# Nanobody design against a halobacterial blue copper protein

The target was a blue (type 1) copper domain-containing protein from Halobacteria, and the sequence used may represent just one domain of it.

Target sequence: MVETRRSFLRAAGVTALAATAGCITDAAETPEFLTDGPSYDGWFENTSNFTGTLDYTGRGQVEVEVGVPGNGGHFGFGPAAIKVSPRTVVRWVWTGKGGSHDVVAVDGSFESDYHHQPGASFTHQFDEQGVHRYVCEAHAEKGMRGAVVVGH

The starting binder was a nanobody of 121 residues, numbered here sequentially rather than by an antibody scheme.

Starting sequence: QVQLVESGGGLVQAGDSLRLSCAASGLTFSDYAIGWFRQAPGREREFVASIDESGGTKYGTDSVKGRFAISRDNAKNTMYLQMNSLKPEDTAVYYCAALVITSRGEVHYYWGQGTQVTVSS

A model of the two together, with the target as the first chain:
Amino acid sequence: MVETRRSFLRAAGVTALAATAGCITDAAETPEFLTDGPSYDGWFENTSNFTGTLDYTGRGQVEVEVGVPGNGGHFGFGPAAIKVSPRTVVRWVWTGKGGSHDVVAVDGSFESDYHHQPGASFTHQFDEQGVHRYVCEAHAEKGMRGAVVVGH
Amino acid sequence: QVQLVESGGGLVQAGDSLRLSCAASGLTFSDYAIGWFRQAPGREREFVASIDESGGTKYGTDSVKGRFAISRDNAKNTMYLQMNSLKPEDTAVYYCAALVITSRGEVHYYWGQGTQVTVSS
Repeated sequence: MVETRRSFLRAAGVTALAATAGCITDAAETPEFLTDGPSYDGWFENTSNFTGTLDYTGRGQVEVEVGVPGNGGHFGFGPAAIKVSPRTVVRWVWTGKGGSHDVVAVDGSFESDYHHQPGASFTHQFDEQGVHRYVCEAHAEKGMRGAVVVGH
Repeated sequence: QVQLVESGGGLVQAGDSLRLSCAASGLTFSDYAIGWFRQAPGREREFVASIDESGGTKYGTDSVKGRFAISRDNAKNTMYLQMNSLKPEDTAVYYCAALVITSRGEVHYYWGQGTQVTVSS
């Protein structure tokens, strides 16, 4: 039996759901939004899928989807903004939607190739504290922007 | 004033080759990431190819890789797109673009007027 993420449910598989809002016990728990996150100085002004900065500090690896709903199509990073600890590996995973996307740091510190197929991935380990802004070069004009805040 | 002027578009048959050019004035291509985008009727503009300041190239989809080649001639301040083995699905308006990232981290584009490429079967 093959379980799928998009249609859960009624099969003979395990069906226990645990929705635990706001309960943080380890790196597998739902992250909370920062209450005093960076201003980003207008970076996300036209990014319709930006809702705040999620706190993923304390995790070894965090995934960000490339090509989520937003900005008039599938032109978003999901989440758009995250905070991580130093030495965290961020793995960008393409959804296969919205055409080809890349992941390019504004300061040039990381850059992926373009991908268009679901399941393509790109990783970068973050060590330098600060705010690392990035874009999809093809869709930044539409608002396809992200940020990784590195700190404690 | 920045101007990007495309040329070399036209009507061709499937399997033909075509070379697009983009001449720039008001900016120096060697200082920019530059590239080609295309837009077919009823479709969103899509990335085709780019070449960065160091000469590194990117291509948008597997169907473009191996058929299209981007290059530039910095002495002429001109970028090229060589399009081989053209297919009807390559029919689009092709736009030259130069990307600038400001010191504040803003991403801006300079766009050409576009040149029509039509590939008949």

The site on the target included the acidic loop residues Asp102, Glu111 and Glu137, with Glu141 in a helix and hydrophobic surface from Trp43, Val106 and Tyr114. All structures and binding outcomes below were computed, and none was measured. Each design was compared with its parent, the best design up to that point.

## CDR2 and the middle of CDR3

The first design changed the binder's tyrosine 59 to threonine, in CDR2, and was predicted to destabilize the complex greatly. Tyr59 had only grazed target Tyr114, yet the mutant could not be placed reliably on the target. So slight a contact did not explain the loss, and the ring may instead have supported the nanobody's own structure.

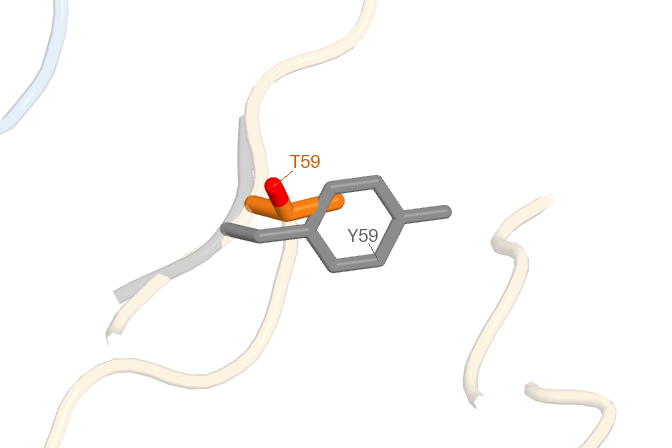
Tyrosine 59 to threonine, with no target residue near enough to draw; close-ups show old side chains in gray, new ones in orange and target residues in blue. In every panel, a dashed line is a polar contact in that particular model; the description keeps to bonds found in a majority of the models.

Mutating lysine 58 to phenylalanine in CDR2, with arginine 104 to asparagine and valine 107 to isoleucine in CDR3, was expected to reduce affinity sharply. Lys58 had formed salt bridges with target Asp102, Glu111 and Glu137, hydrogen-bonded to the Ser112 backbone and packed against Tyr114. Val107 had rested on target Trp43, while Arg104 had no steady partner. Phenylalanine cannot pair with carboxylates, but with no reliable pose and several mutations, the cause remained open.

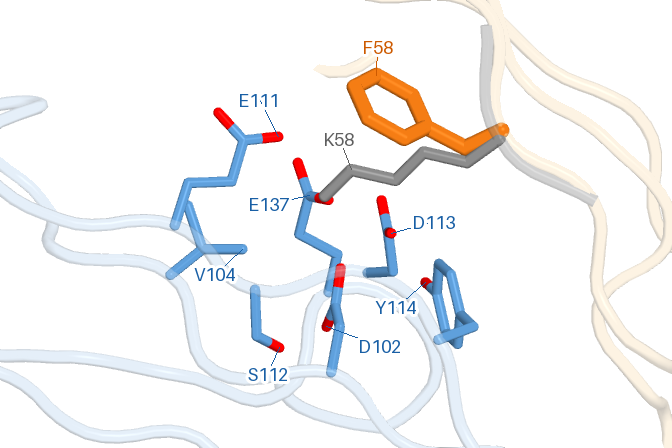
Lysine 58 to phenylalanine, overlaid on the parent's pose among target Asp102, Glu111, Ser112, Tyr114 and Glu137.

A change of tyrosine 59 to leucine was predicted to destabilize the complex severely. The faint contact with target Tyr114 again gave way to an uncertain pose, suggesting that a hydrophobic side chain alone could not replace the tyrosine.

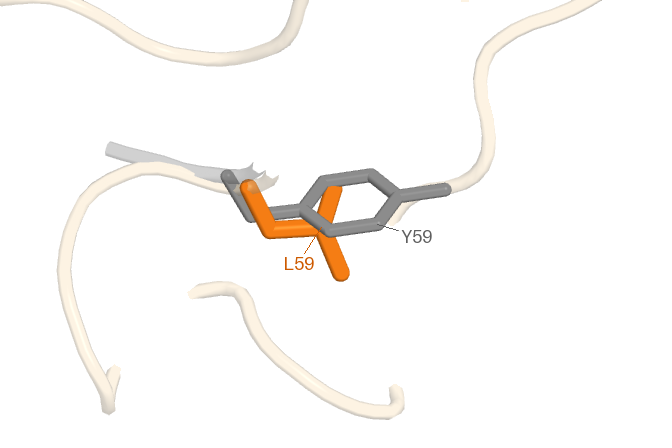
Tyrosine 59 to leucine, with no target residue within drawing range.

The next design combined tyrosine 59 to phenylalanine with two CDR3 mutations, glycine 105 to serine and tyrosine 109 to lysine, and was expected to reduce affinity. Gly105 had lain lightly against target Trp43 and Val106. Tyr109 had hydrogen-bonded to the backbone of target Glu137 and packed on Glu141. No dependable pose emerged, and the loss could not be assigned specifically to the missing hydroxyl at position 59.

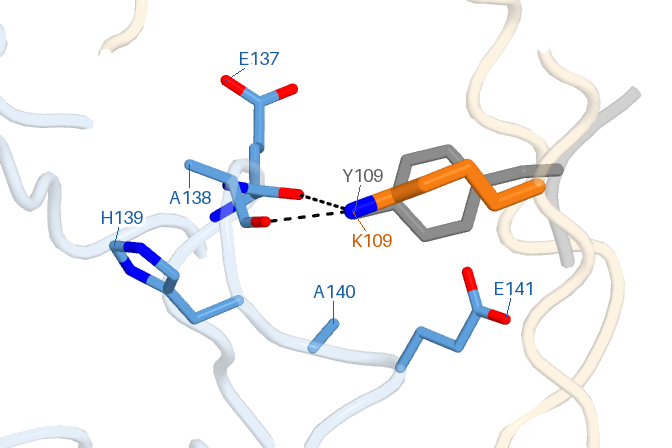
Tyrosine 109 to lysine, beside target Glu137, Ala138 and Glu141.

On its own, arginine 104 to asparagine was predicted to cause a large destabilization. The pose became uncertain even though Arg104 had made no lasting target contact, so the contacts offered no explanation. This mutation might therefore have been enough to account for the earlier result with Phe58.

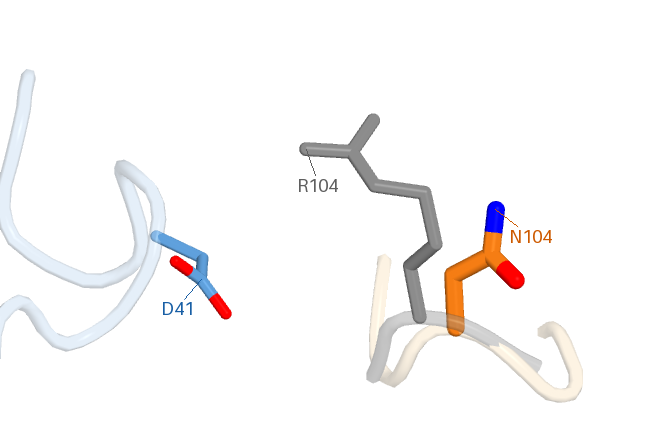
Arginine 104 to asparagine, near target Asp41.

## The surface around target Glu137

Mutation of leucine 99 to tryptophan, at the base of CDR3, was expected to enhance affinity greatly. Leucine had simply packed against target Glu137, whereas tryptophan formed a hydrogen bond with it. An indole offers both a broad surface and an NH donor, which plausibly suited this acidic neighbor. The pose also shifted, so the gain may have involved more than that bond. This design became the parent.

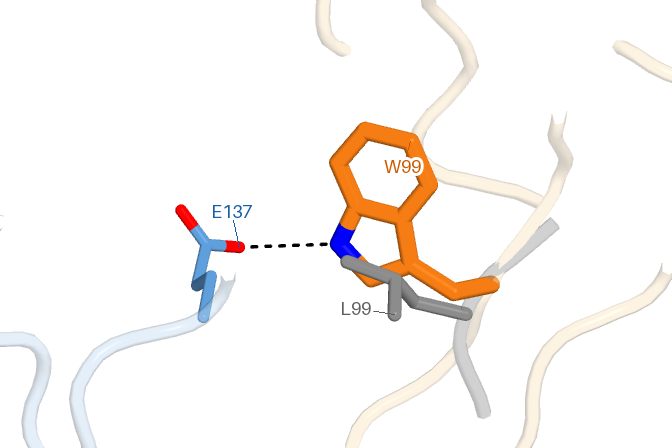
Leucine 99 to tryptophan, next to target Glu137.

In CDR1, alanine 33 to lysine was predicted to stabilize the complex by another large margin. Alanine had made no consistent contact, but lysine reached target Glu111 and Glu137, forming salt bridges with both and packing along Glu137. The added positive charge apparently outweighed a close approach between binder Asp52 and the like-charged target Glu111. Lys33 was carried forward with Trp99.

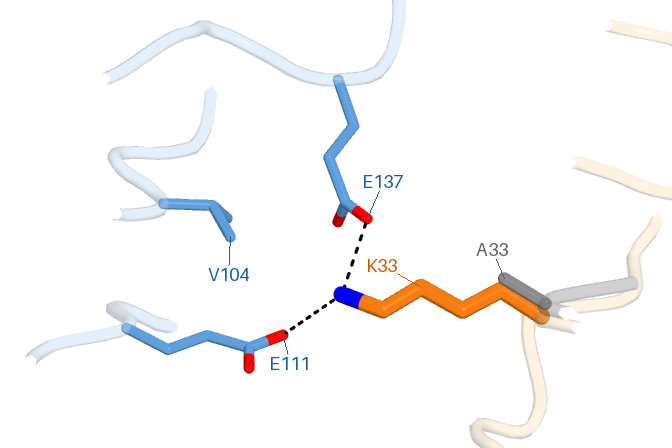
Alanine 33 to lysine, with target Val104, Glu111 and Glu137.

## CDR3 and the neighboring contacts

A design carrying isoleucine 101 to leucine, glycine 105 to tyrosine and tyrosine 109 to glycine was expected to reduce affinity greatly. Ile101 had packed on target Val104, Val106 and Glu137, while Leu101 met Val106 and Val135. Tyr105 lay against target Arg133, and Gly109 bonded through its backbone to Glu141 in place of tyrosine's bond to Glu137. The nanobody shifted, gaining some framework packing but losing the salt bridges from its Glu44 to target Lys142 and its Lys58 to target Asp102. No single mutation could be held responsible.

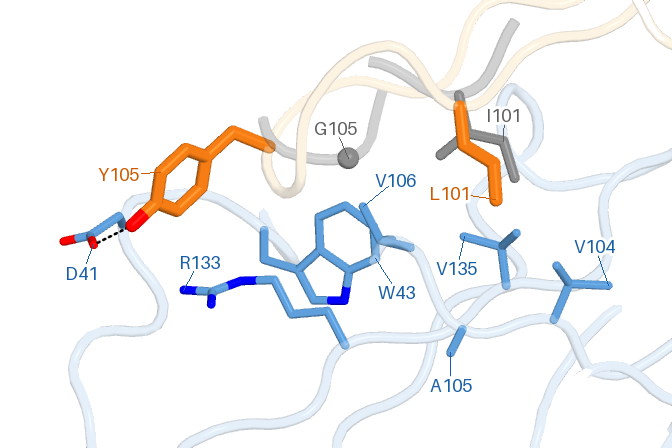
Isoleucine 101 to leucine and glycine 105 to tyrosine, with target Trp43, Val104, Val106, Arg133 and Val135.

Changing tyrosine 109 to arginine left predicted affinity about the same. Arginine preserved the hydrogen bond to the target Glu137 backbone and added a salt bridge with Glu141. Exposed ion pairs often gain little because both partners must shed water, which may have applied here. The parent kept Tyr109.

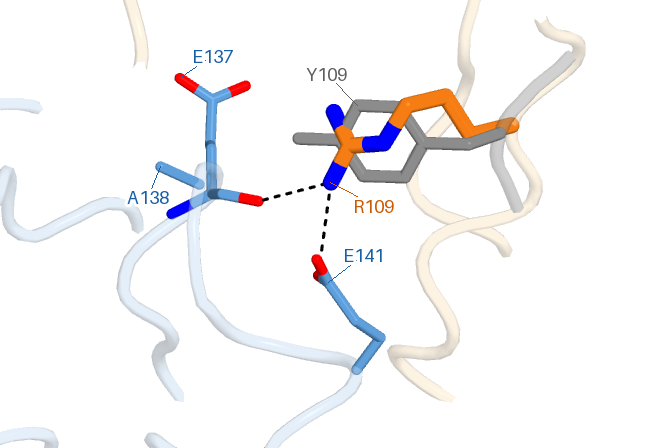
Tyrosine 109 to arginine, alongside target Glu137, Ala138 and Glu141.

The single mutation glycine 105 to serine was predicted to destabilize the complex. Glycine had just brushed target Trp43, Val106 and Val135, while serine packed against Trp43. Since firmer contact brought no benefit, the loop may have needed glycine's small size or backbone freedom.

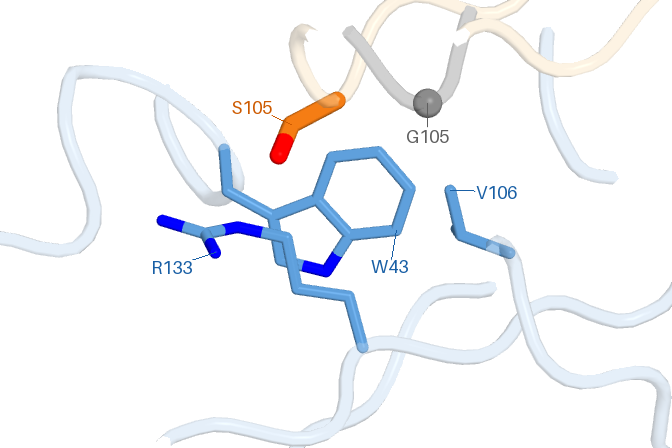
Glycine 105 to serine, with target Trp43, Val106 and Arg133.

Together, lysine 58 to histidine, tryptophan 99 to tyrosine and serine 103 to valine were expected to reduce affinity steeply. No reliable pose remained. Histidine, shorter and usually neutral, was an unlikely substitute for lysine among the target's carboxylates, and tyrosine may not have reproduced the Trp99 bond to target Glu137. Ser103 had only skimmed target Val106. Their separate effects could not be resolved.

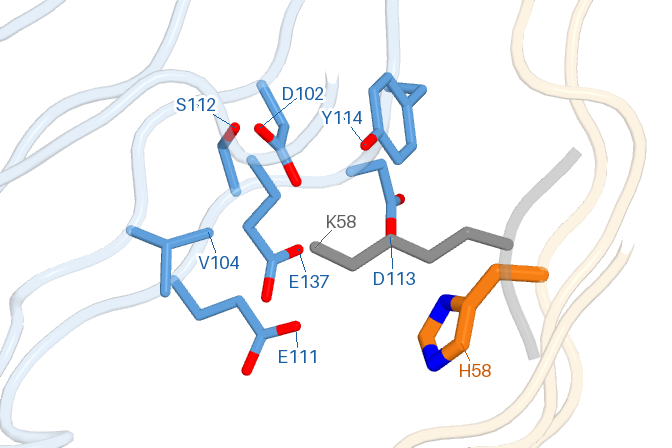
Lysine 58 to histidine, surrounded by target Asp102, Glu111, Asp113, Tyr114 and Glu137.

Reduced affinity was also expected for glycine 105 to glutamate. The new side chain packed on target Arg133 and formed a salt bridge with it. Elsewhere, binder Trp111 gained a hydrogen bond to target Glu141, and binder Lys58 lost its packing on target Asp113. As with serine, the new contacts seemed unable to repay the cost of replacing glycine.

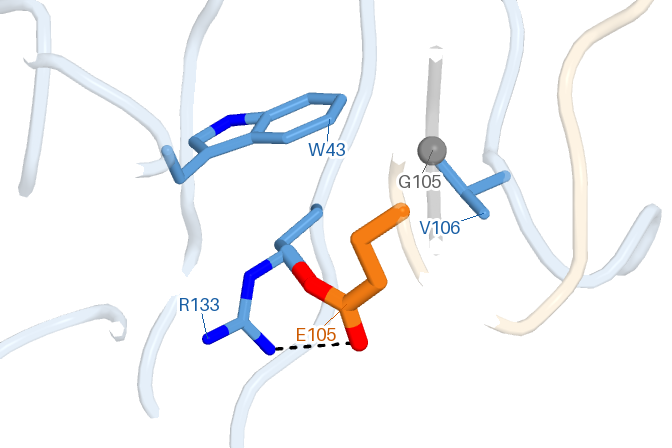
Glycine 105 to glutamate, with target Trp43, Val106 and Arg133.

## CDR3 between target Val106 and Glu141

The combination of isoleucine 101 to leucine, glutamate 106 to glycine and tyrosine 109 to arginine was predicted to stabilize the complex. Leu101 kept the packing on target Val106 and Glu137, though not Val104. Arg109 retained the bond to the target Glu137 backbone while packing and pairing with Glu141. Glu106 had lacked a steady partner, but Gly106 came lightly against target Trp43 and Val135, and the backbone of binder Gly105 now hydrogen-bonded to target Arg145.

Removing an acid and freeing the loop may have helped it settle. Arg109 alone had made little difference, so the gain probably required at least one of the other mutations. All three passed into the new parent.

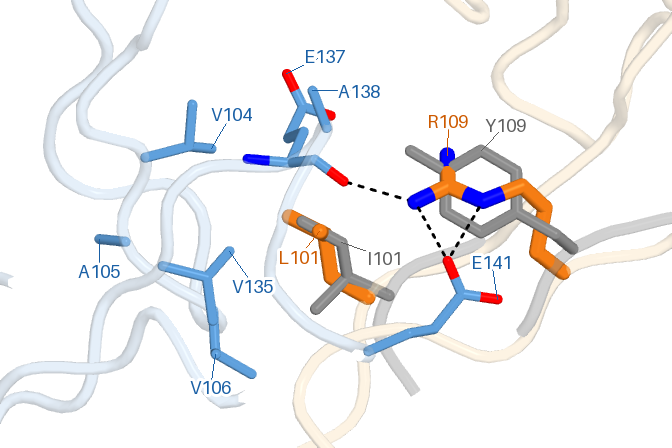
Isoleucine 101 to leucine and tyrosine 109 to arginine, with target Val104, Val106, Val135, Glu137 and Glu141.

From this parent, leucine 101 to phenylalanine was expected to reduce affinity. The ring packed on target Val104, Val106 and Val135, but the contact with Glu137 disappeared, as did the bond from binder Gly105 to target Arg145. Although the valines suited a hydrophobic partner, the extra bulk may have displaced the loop.

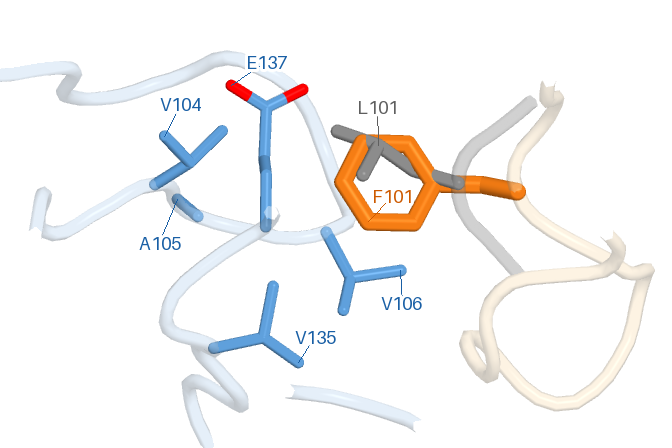
Leucine 101 to phenylalanine, among target Val104, Val106, Val135 and Glu137.

Predicted destabilization followed from threonine 102 to alanine, glycine 105 to leucine and arginine 109 to tyrosine. Position 102 made only marginal contacts either way. Leu105 lost the backbone bond to target Arg145 and found no steady replacement. Tyr109 held the target Glu137 backbone and packed on Ala140 and Glu141, but gave up the salt bridge. The result fitted a preference for Gly105 without isolating it.

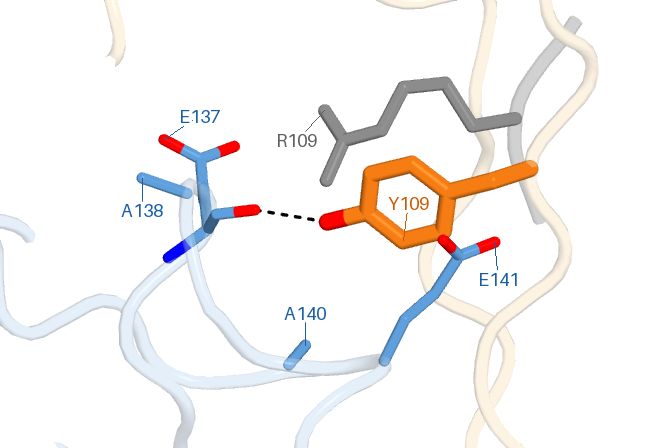
Arginine 109 to tyrosine, beside target Glu137, Ala138, Ala140 and Glu141.

With arginine 104 to serine, the predicted stability of the complex was essentially unchanged, and the parent was retained. Both residues made only glancing contact with target Trp43. Arginine was thus dispensable in this parent, and the earlier asparagine result may have reflected that particular residue or the different starting background.

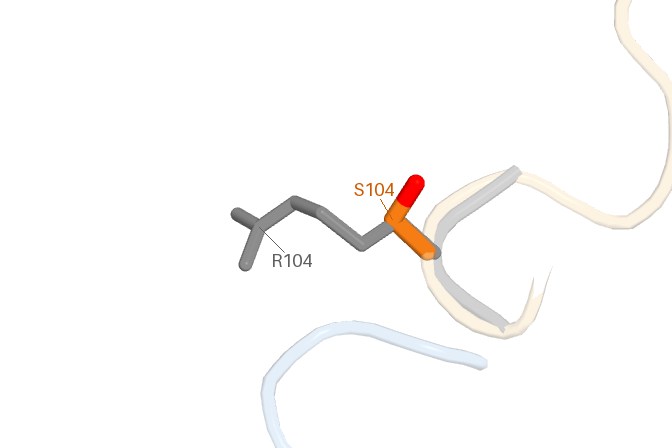
Arginine 104 to serine, with no target residue close enough to show.

Mutating serine 103 to aspartate, glycine 105 to glutamate and glycine 106 to leucine was expected to reduce affinity. Asp103 stayed in slight contact with target Val106 and Arg133, and Glu105 lost the backbone bond to Arg145. Leu106 packed on target Trp43, and Leu101 gained contact with target Val135. That packing apparently failed to offset some combination of lost glycines and added negative charge.

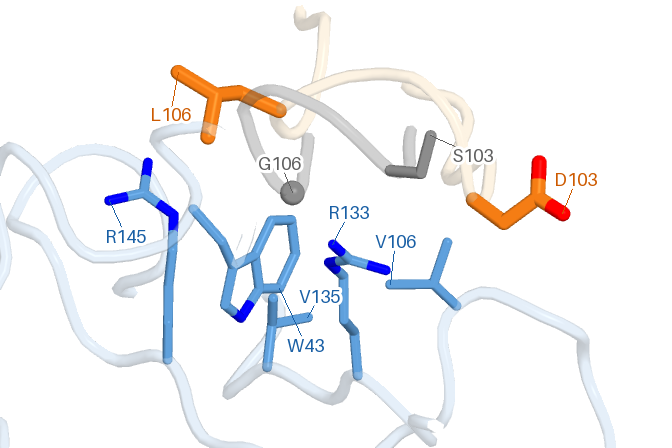
Glycine 106 to leucine and serine 103 to aspartate, with target Trp43, Val106, Arg133, Val135 and Arg145.

## The interface as a whole

The best design carried alanine 33 to lysine, leucine 99 to tryptophan, isoleucine 101 to leucine, glutamate 106 to glycine and tyrosine 109 to arginine. Its interface was modelled with confidence, and the mutations were expected to enhance affinity greatly over the start.

Final sequence: QVQLVESGGGLVQAGDSLRLSCAASGLTFSDYKIGWFRQAPGREREFVASIDESGGTKYGTDSVKGRFAISRDNAKNTMYLQMNSLKPEDTAVYYCAAWVLTSRGGVHRYWGQGTQVTVSS

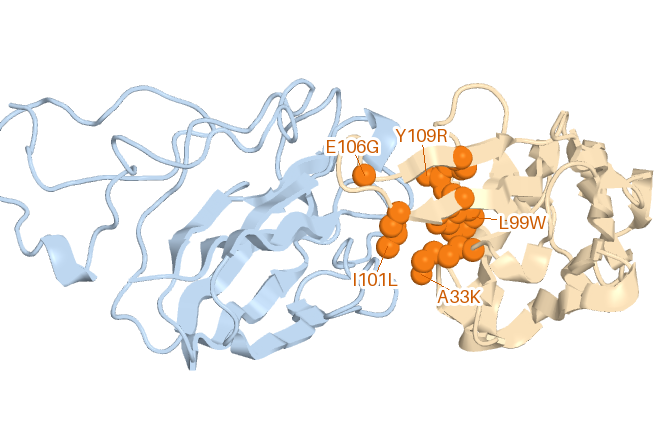
The final complex, with the target in pale blue, the binder in pale orange and side chains that differ from the start as orange spheres.

Above all, the predictions favored cations and hydrogen-bond donors facing the target's acidic cluster. Binder Lys33 paired with target Glu111 and Glu137, Lys58 with those residues and Asp102, and Trp99 hydrogen-bonded to Glu137. Binder position 109 accepted tyrosine or arginine, each bonding to the target Glu137 backbone.

Around this core, the models favored a medium aliphatic side chain at binder position 101, against target Val106, and glycine at 105, whose backbone could reach target Arg145. Glycine at 106 belonged to the best combination but was never tested alone. In the framework, Phe37 and Phe47 packed on target Ala138 and Tyr114, and Glu44 paired with target Lys142.

The predictions argued against threonine or leucine at binder position 59, asparagine at 104 in the starting background, phenylalanine at 101 and every replacement tried for Gly105. They also favored keeping Lys58, although it was only ever changed alongside other residues. New salt bridges or packing at the edge of the site were not enough by themselves to enhance predicted affinity.